Scientist: The target is a MarR family winged helix-turn-helix transcriptional regulator from Actinomycetes: MTPEEDVLAAALLSLYDLTSRTTEAVSPTLDEHGLTLNTAYTLWAIAPDEPPPSMGVLAERTRCSPPNLTFLCDQLEARGLILRAVPASDRRQRVVKLTDAGRAARSAVVDVMLSRSPLRTLSRADLMELHRLLQSASDPEVPSSRRP

The starting design is an 81-residue minibinder: MSEEEIKKLRKEVLDGLQDGQQTIRQMGKKAGLSPEELKEIKEEALEYMKKLVKEGLEANKIMRKVFKKMIELLKEKAEKR

This is the structural model for those sequences.
């Protein structure tokens, strides 16, 4: 492997390790609420202190295709954690509301994610730089690296 | 539908059902279902999926119908306990 490929490989393994460790740390709480990581992140994206988001807004927040989001919402609804409603002003626009159980589950998940993530030991500055780097890498419009 | 198209659709549906299957397992454990009961739900859902795949429905429609079927079966078994 080239030196550049060695660094990429190390980064990929580090991301896998961090994801695995976070999953292990939060798994008991997710199990208590009948959640997977994907449904937990979907639940997290519904802010309880804002108007209920439309399905379109939620799809953007979660970076899900509309069919994938619809299926994740089916699962959350089956657990009694959300409701999908049609506003009186637009019967073709569905919004996603948290139930009381959904608010409680969301709060528990957010708390355990933030308190038990391996990332919590990083400084604020390092977390901001990590977030910037990860956003840059995941953005489909990030320019291809040229030499230098 | 050709055999290759059926194989492709089946794979797409199975891949998309991974979260749903985990959700069903977690709900079933919480409801007190045995591993045998969970296996029965999975087997019935798989047969239902095969029928829908042969009918040529869209993958996302098949996934949602199969998940709904698994929920119905789970509730039936939970009530019989």
């Amino acid at each position: 492997m080239t030196p550049e490929e060695d660094v990429l490989a190390a980064a990929l393994l580090s991301l896998y390790d961090l994801t695995s460790r976070t999953t292990e740390a939060v798994s008991p709480t997710l199990d208590e609420h009948g959640l997977t990581l994907n449904t937990a992140y979907t639940l997290w994206a519904i802010a309880p202190d804002e108007p209920p988001p439309s399905m379109g807004v939620l799809a953007e927040r979660t970076r899900c295709s509309p069919p994938n989001l619809t299926f994740l919402c089916d699962q959350l609804e089956a657990r009694g954690l959300i409701l999908r409603a049609v506003p009186a002003s637009d019967r073709r626009q569905r919004v996603v509301k948290l139930t009381d159980a959904g608010r409680a589950a969301r709060s528990a998940v957010v708390d355990v994610m933030l308190s038990r993530s391996p990332l919590r030991t990083l400084s604020r500055a390092d977390l901001m730089e990590l977030h910037r780097l990860l956003q840059s890498a995941s953005d489909p419009e990030v320019p291809s690296s040229r030499r230098p | 539908m050709s055999e290759e198209e059926i194989k492709k659709l089946r794979k797409e549906v199975l891949d998309g059902l991974q979260d749903g299957q985990q959700t069903i397992r977690q709900m079933g454990k919480k409801a007190g279902l045995s591993p045998e009961e969970l296996k029965e739900i999975k087997e019935e859902a798989l047969e239902y999926m095969k029928k829908l795949v042969k009918e040529g429905l869209e993958a996302n429609k098949i996934m949602r119908k199969v998940f709904k079927k698994m929920i119905e079966l789970l509730k039936e078994k939970a009530e019989k306990r």

Where do they meet?

Colleague: All the structures and binding outcomes here come from a predictive model, and none is measured. Binder helix 1 lies against the target's G34, T36, N38, Q75 and R79. Binder helix 3 follows the target helix that carries P67, T70, F71, D74 and A78.

Scientist: The first step makes two substitutions in binder helix 3, K65A and I71K. What happens?

Colleague: The pair is predicted to weaken binding, so the start remains the working design. Binder K65 has no lasting contact, while I71 rests on target A78. The variant cannot be placed reliably, leaving the cause unclear.

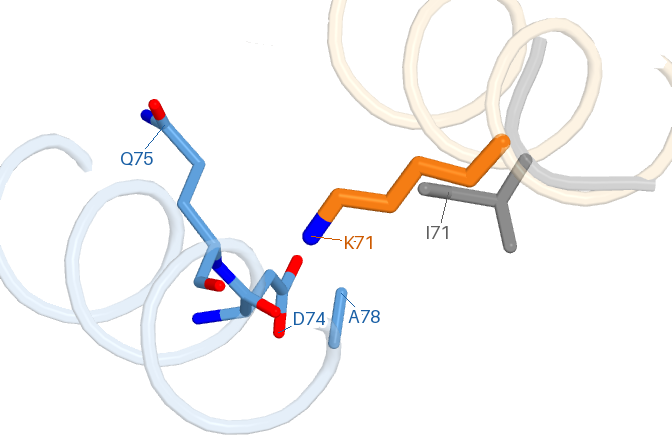
I71K is overlaid on the earlier pose, with the old side chain gray, the new one orange, and target D74, Q75 and A78 blue. Throughout, dashed lines are the polar contacts of just the one model drawn; only those that persist from model to model count as bonds in the text.

Scientist: What about Q26G and K30M in helix 1?

Colleague: They are predicted to boost binding greatly, and both enter the working design. Binder Q26 gives up hydrogen bonds to target D31 and the L35 backbone, and the glycine only grazes D31 and G34. Binder K30 bonds to the target's E32 backbone but holds a positive charge near R79, whereas neutral M30 lies against that arginine. Relief of repulsion may outweigh the lost bonds, though neither substitution is tested alone.

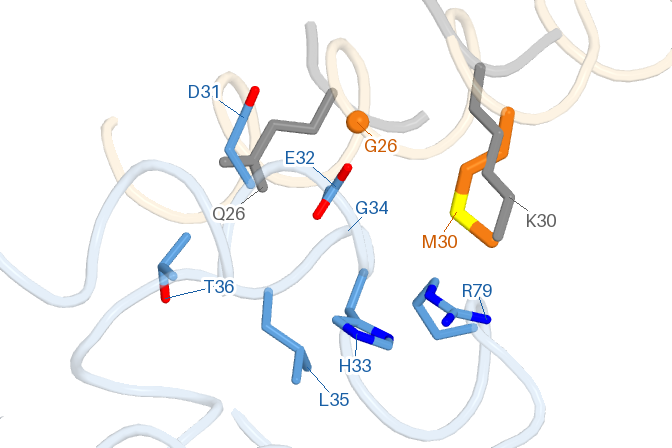
Q26G and K30M appear with target D31, E32, G34, L35 and R79.

Scientist: And K68W with I71K in helix 3?

Colleague: The predicted effect is strongly negative, so neither is kept. Binder K68 has no regular partner, and I71 touches target A78. With no dependable pose for the variant, the contacts don't explain the drop.

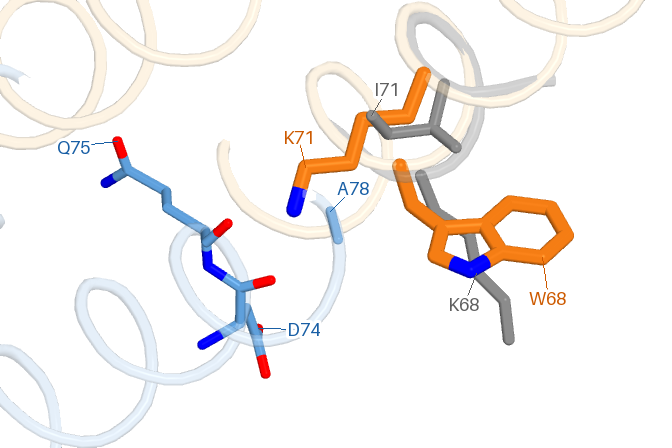
K68W and I71K are laid onto the earlier pose beside target D74, Q75 and A78.

Scientist: Suppose K68W comes with R10Q, in helix 1?

Colleague: That is far inferior by the score, and the working design stands. Neither original residue engages the target steadily, and the variant's placement is uncertain, so no reason is evident.

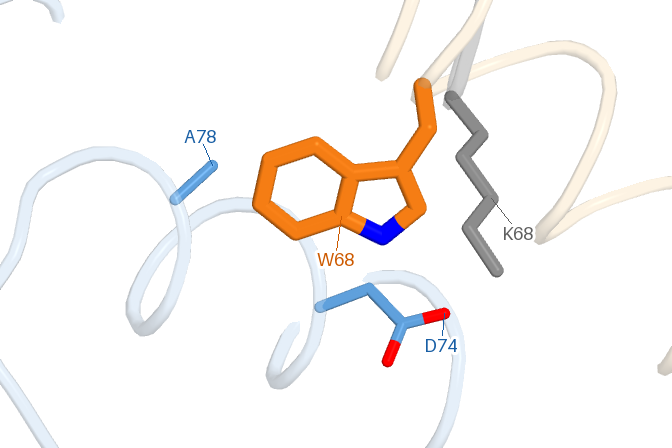
K68W is shown with target D74 and A78.

Scientist: How does R10Q fare with I71K?

Colleague: This pair is predicted to strengthen binding, and both carry forward. Binder position 10 makes no stable contact before or after, and K71 rests on target A78 as isoleucine does. Lysine's hydrocarbon stem can cover alanine's methyl group, but that alone doesn't account for a gain.

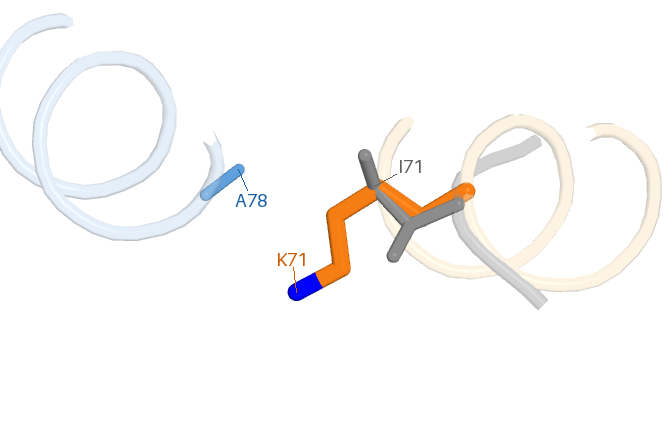
I71K is shown beside target A78.

Scientist: What does F67E do in helix 3?

Colleague: It is predicted to diminish binding sharply and is dropped. Binder F67 nestles among target F71, D74, Q75 and A78, while the glutamate variant has no convincing pose. It probably loses the ring's broad packing surface and brings a negative charge up to D74.

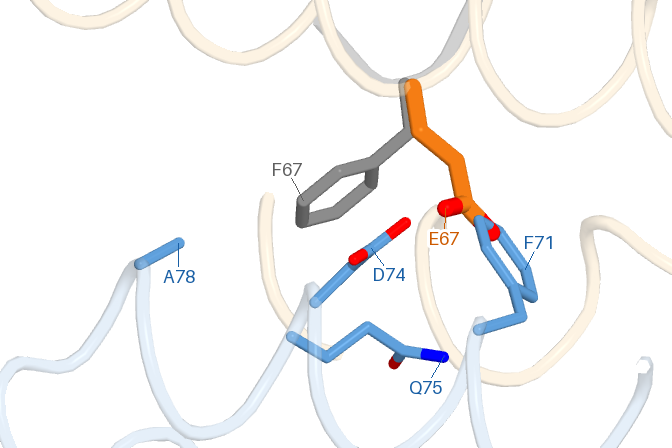
F67E is superimposed on the earlier pose with target F71, D74, Q75 and A78.

Scientist: And F67I, together with L17I in helix 1?

Colleague: This step is predicted to be very damaging, so both are discarded. Binder L17 only brushes target F71, which F67 contacts directly. The variant's placement is unresolved. Branched isoleucine may be a poor substitute for a flat ring, although L17I could contribute.

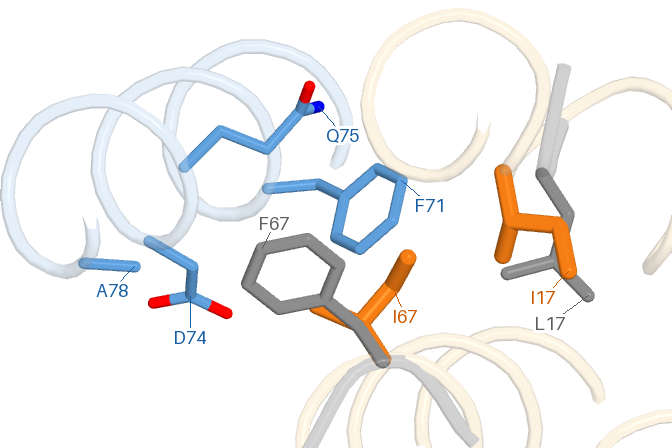
F67I and L17I are overlaid on the earlier pose near target F71, D74, Q75 and A78.

Scientist: What follows from G20Y and G26T in helix 1?

Colleague: They are predicted to weaken binding greatly, and the glycines stay. Binder G20 lightly touches target F71 and Q75, and G26 skims G34. No reliable complex emerges. Glycine may let the helix approach closely where a larger residue would crowd the target.

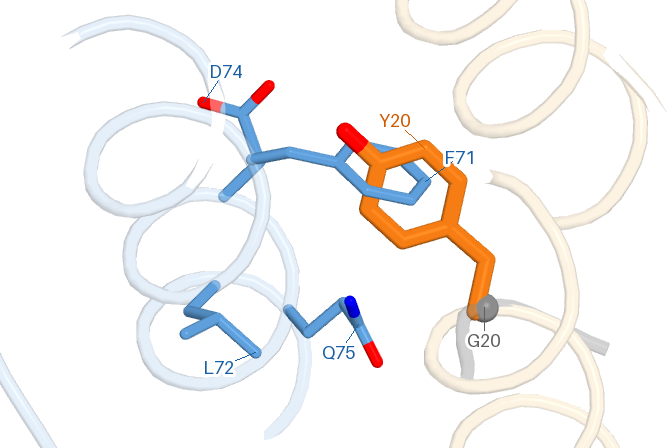
G20Y is laid onto the earlier pose beside target F71, L72, D74 and Q75.

Scientist: What about K68W alone, on the current working design?

Colleague: It is predicted to be advantageous and is kept. Where lysine has no steady contact, binder W68 hydrogen-bonds to target D74 and spreads over D74, E77 and A78. Tryptophan offers both a wide ring and a hydrogen-bond donor, which plausibly suits this patch. Yet the predicted benefit appears only with both Q10 and K71 in the binder, a dependence the contacts don't explain.

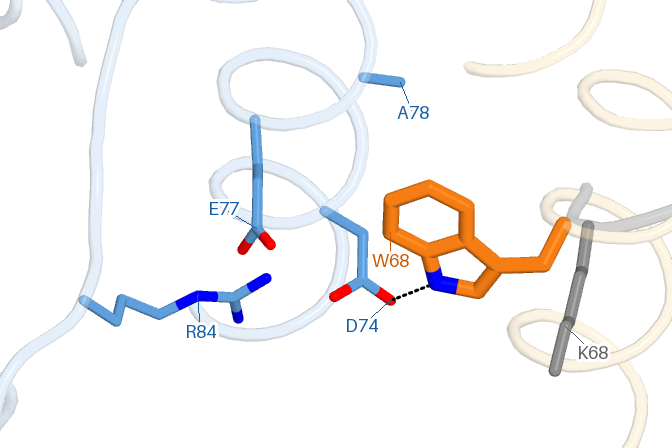
K68W appears with target D74, E77, A78 and R84.

Scientist: How about M27D in helix 1 with R64Y in helix 3?

Colleague: The predicted effect is strongly negative, and neither carries forward. Binder M27 lies on target A78 and R79. Binder R64 touches target T70 and forms a salt bridge with D74, despite the nearby positive R84. The variant cannot be positioned with confidence, perhaps because it loses that bridge or methionine's nonpolar reach.

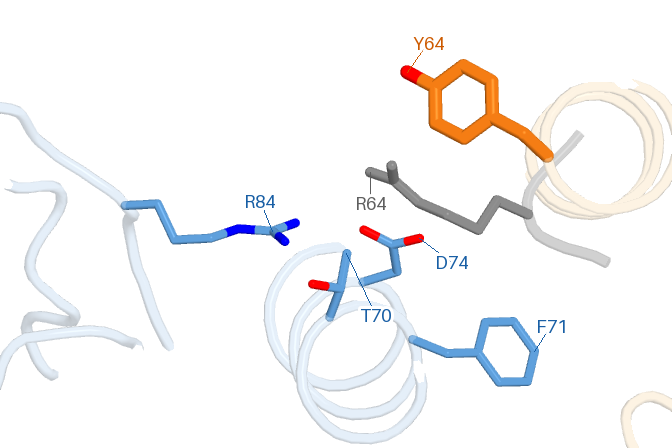
R64Y is overlaid on the earlier pose with target T70, F71, D74 and R84.

Scientist: And D19S with Q22S in helix 1?

Colleague: They are far inferior by the score and are set aside. Binder D19 hydrogen-bonds to target T36 and N38, while Q22 leans on T36. The new contacts are uncertain, but serines may be too short to reach these partners.

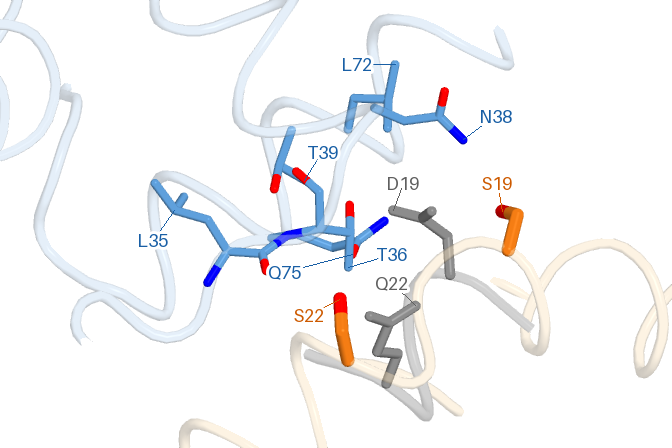
D19S and Q22S are superimposed on the earlier pose near target T36, N38 and T39.

Scientist: What if D19S is paired with G26N?

Colleague: That is predicted to diminish binding greatly, leaving the working design unchanged. There is no trustworthy pose. Serine could forfeit the carboxylate's bonds to target T36 and N38, or asparagine could crowd target G34.

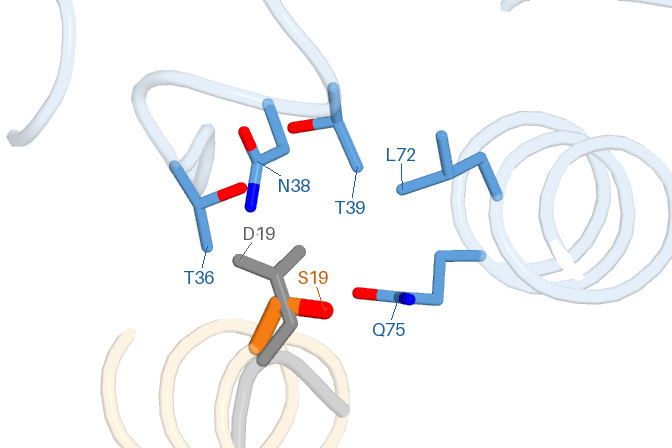
D19S is laid onto the earlier pose beside target T36, N38 and T39.

Scientist: And D19T with the reversal K71I?

Colleague: The combination is predicted to be highly damaging and is rejected. Its placement is unclear. Both lysine and isoleucine can touch target A78, so losing binder D19's hydrogen bonds is a tempting explanation. However, the earlier variant combining Q10, W68 and I71 also fares badly with D19 intact, so either substitution could be responsible.

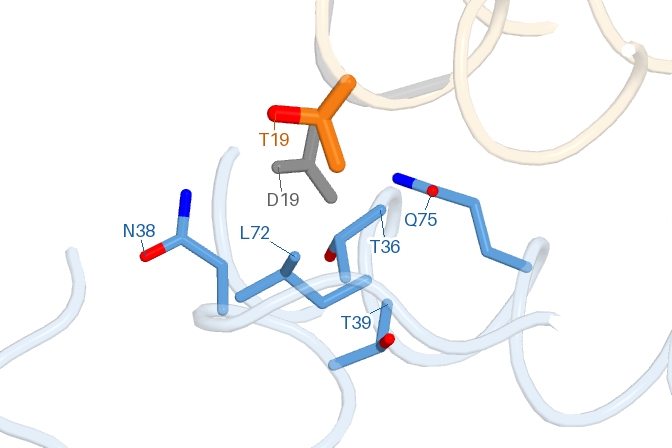
D19T is overlaid on the earlier pose with target T36, N38 and T39.

Scientist: What do Q22H and M30G do in helix 1?

Colleague: They are predicted to weaken binding severely, so neither stays. Binder Q22 meets target T36, and M30 now lies against both H33 and R79. The variant has no settled pose. Glycine leaves no side chain to cover those two residues, and rigid histidine may fit less well at T36.

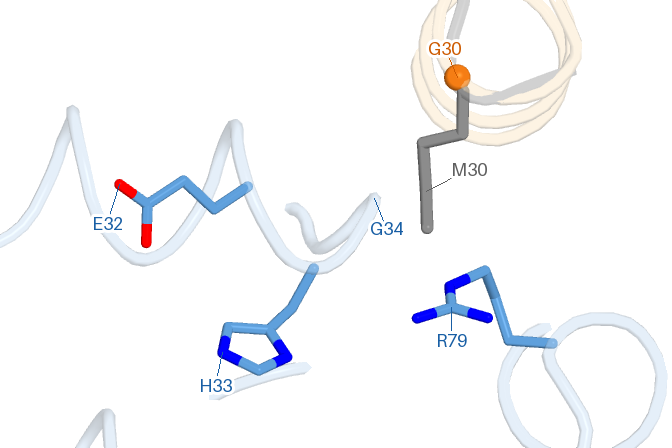
M30G is superimposed on the earlier pose near target E32, H33, G34 and R79.

Scientist: How do N60A and F67A in helix 3 compare?

Colleague: They are much inferior by the score and are dropped. Binder N60 contacts target P67, and binder F67 covers the patch around target F71. Alanines probably leave gaps, though no reliable pose confirms it.

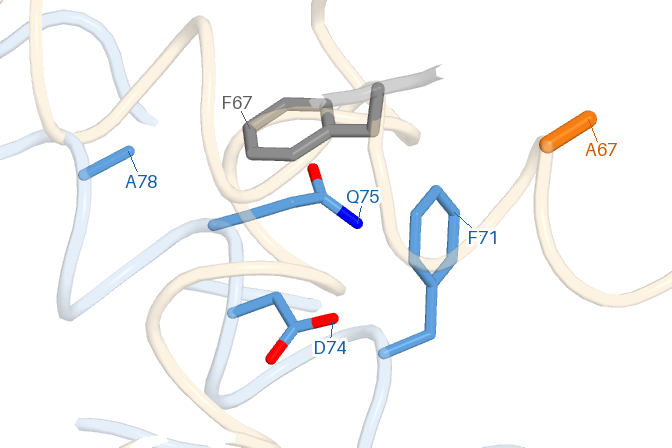
F67A is laid onto the earlier pose with target F71, D74, Q75 and A78.

Scientist: What about T23L in helix 1 with F67Y?

Colleague: The predicted effect is heavily negative, and the working design holds. Binder T23 hydrogen-bonds to target Q75, which leucine's side chain cannot do. Tyrosine keeps the ring but adds a hydroxyl that may not fit near target F71 and D74. The complex is uncertain, and the two effects cannot be separated.

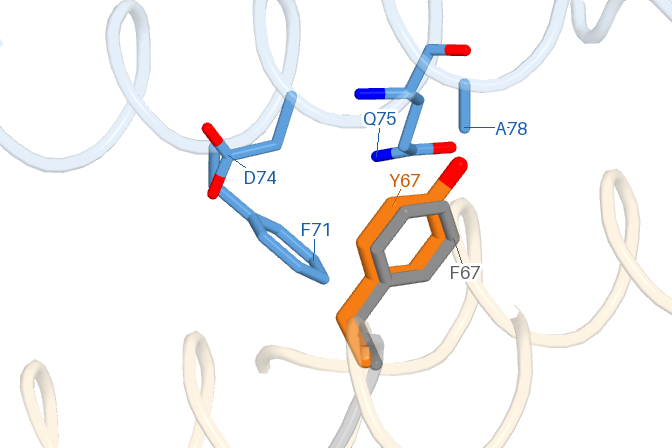
F67Y is overlaid on the earlier pose beside target F71, D74, Q75 and A78.

Scientist: And R64H with F67L in helix 3?

Colleague: This step is predicted to diminish binding sharply and is not adopted. No dependable pose results. Histidine, shorter and mostly neutral, is unlikely to preserve the salt bridge to target D74, and leucine may cover target F71 and its neighbours less fully than a ring.

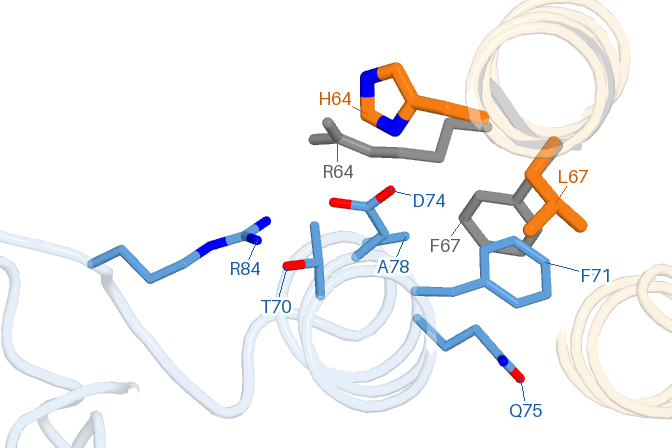
R64H and F67L are superimposed on the earlier pose with target T70, F71, D74, Q75, A78 and R84.

Scientist: Which design is best overall?

Colleague: The one carrying R10Q, Q26G, K30M, K68W and I71K: MSEEEIKKLQKEVLDGLQDGQQTIRGMGKMAGLSPEELKEIKEEALEYMKKLVKEGLEANKIMRKVFWKMKELLKEKAEKR

It is far superior to the start by the score, and its interface is predicted with confidence.

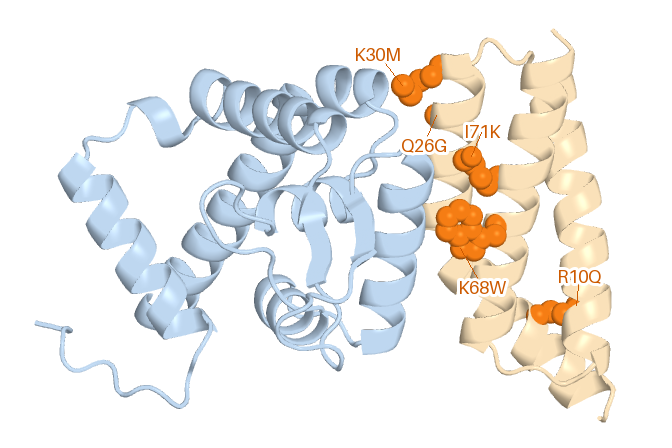
The whole final complex shows the target in pale blue and the binder in pale orange, with side chains that differ from the start as orange spheres.

Scientist: So what does this target want from a binder?

Colleague: On binder helix 3, the predictions favor phenylalanine at 67 against target F71, D74, Q75 and A78, and arginine at 64 to pair with D74. Binder N60 and M63 add packing on target P67 and F71, respectively. Tryptophan at 68 extends the interface to target E77, provided binder Q10 and K71 accompany it.

On helix 1, they favor hydrogen-bonding side chains, with D19 facing target T36 and N38 and T23 facing target Q75, while binder Q22 rests on T36. They also favor glycines at 20 and 26, and flexible, neutral methionines at 27 and 30 around target R79.

They argue against replacing binder F67 or D19, adding bulk at the glycines, or putting a positive charge at 30. Most of those cautions rest on paired substitutions, so they are less certain for any single position.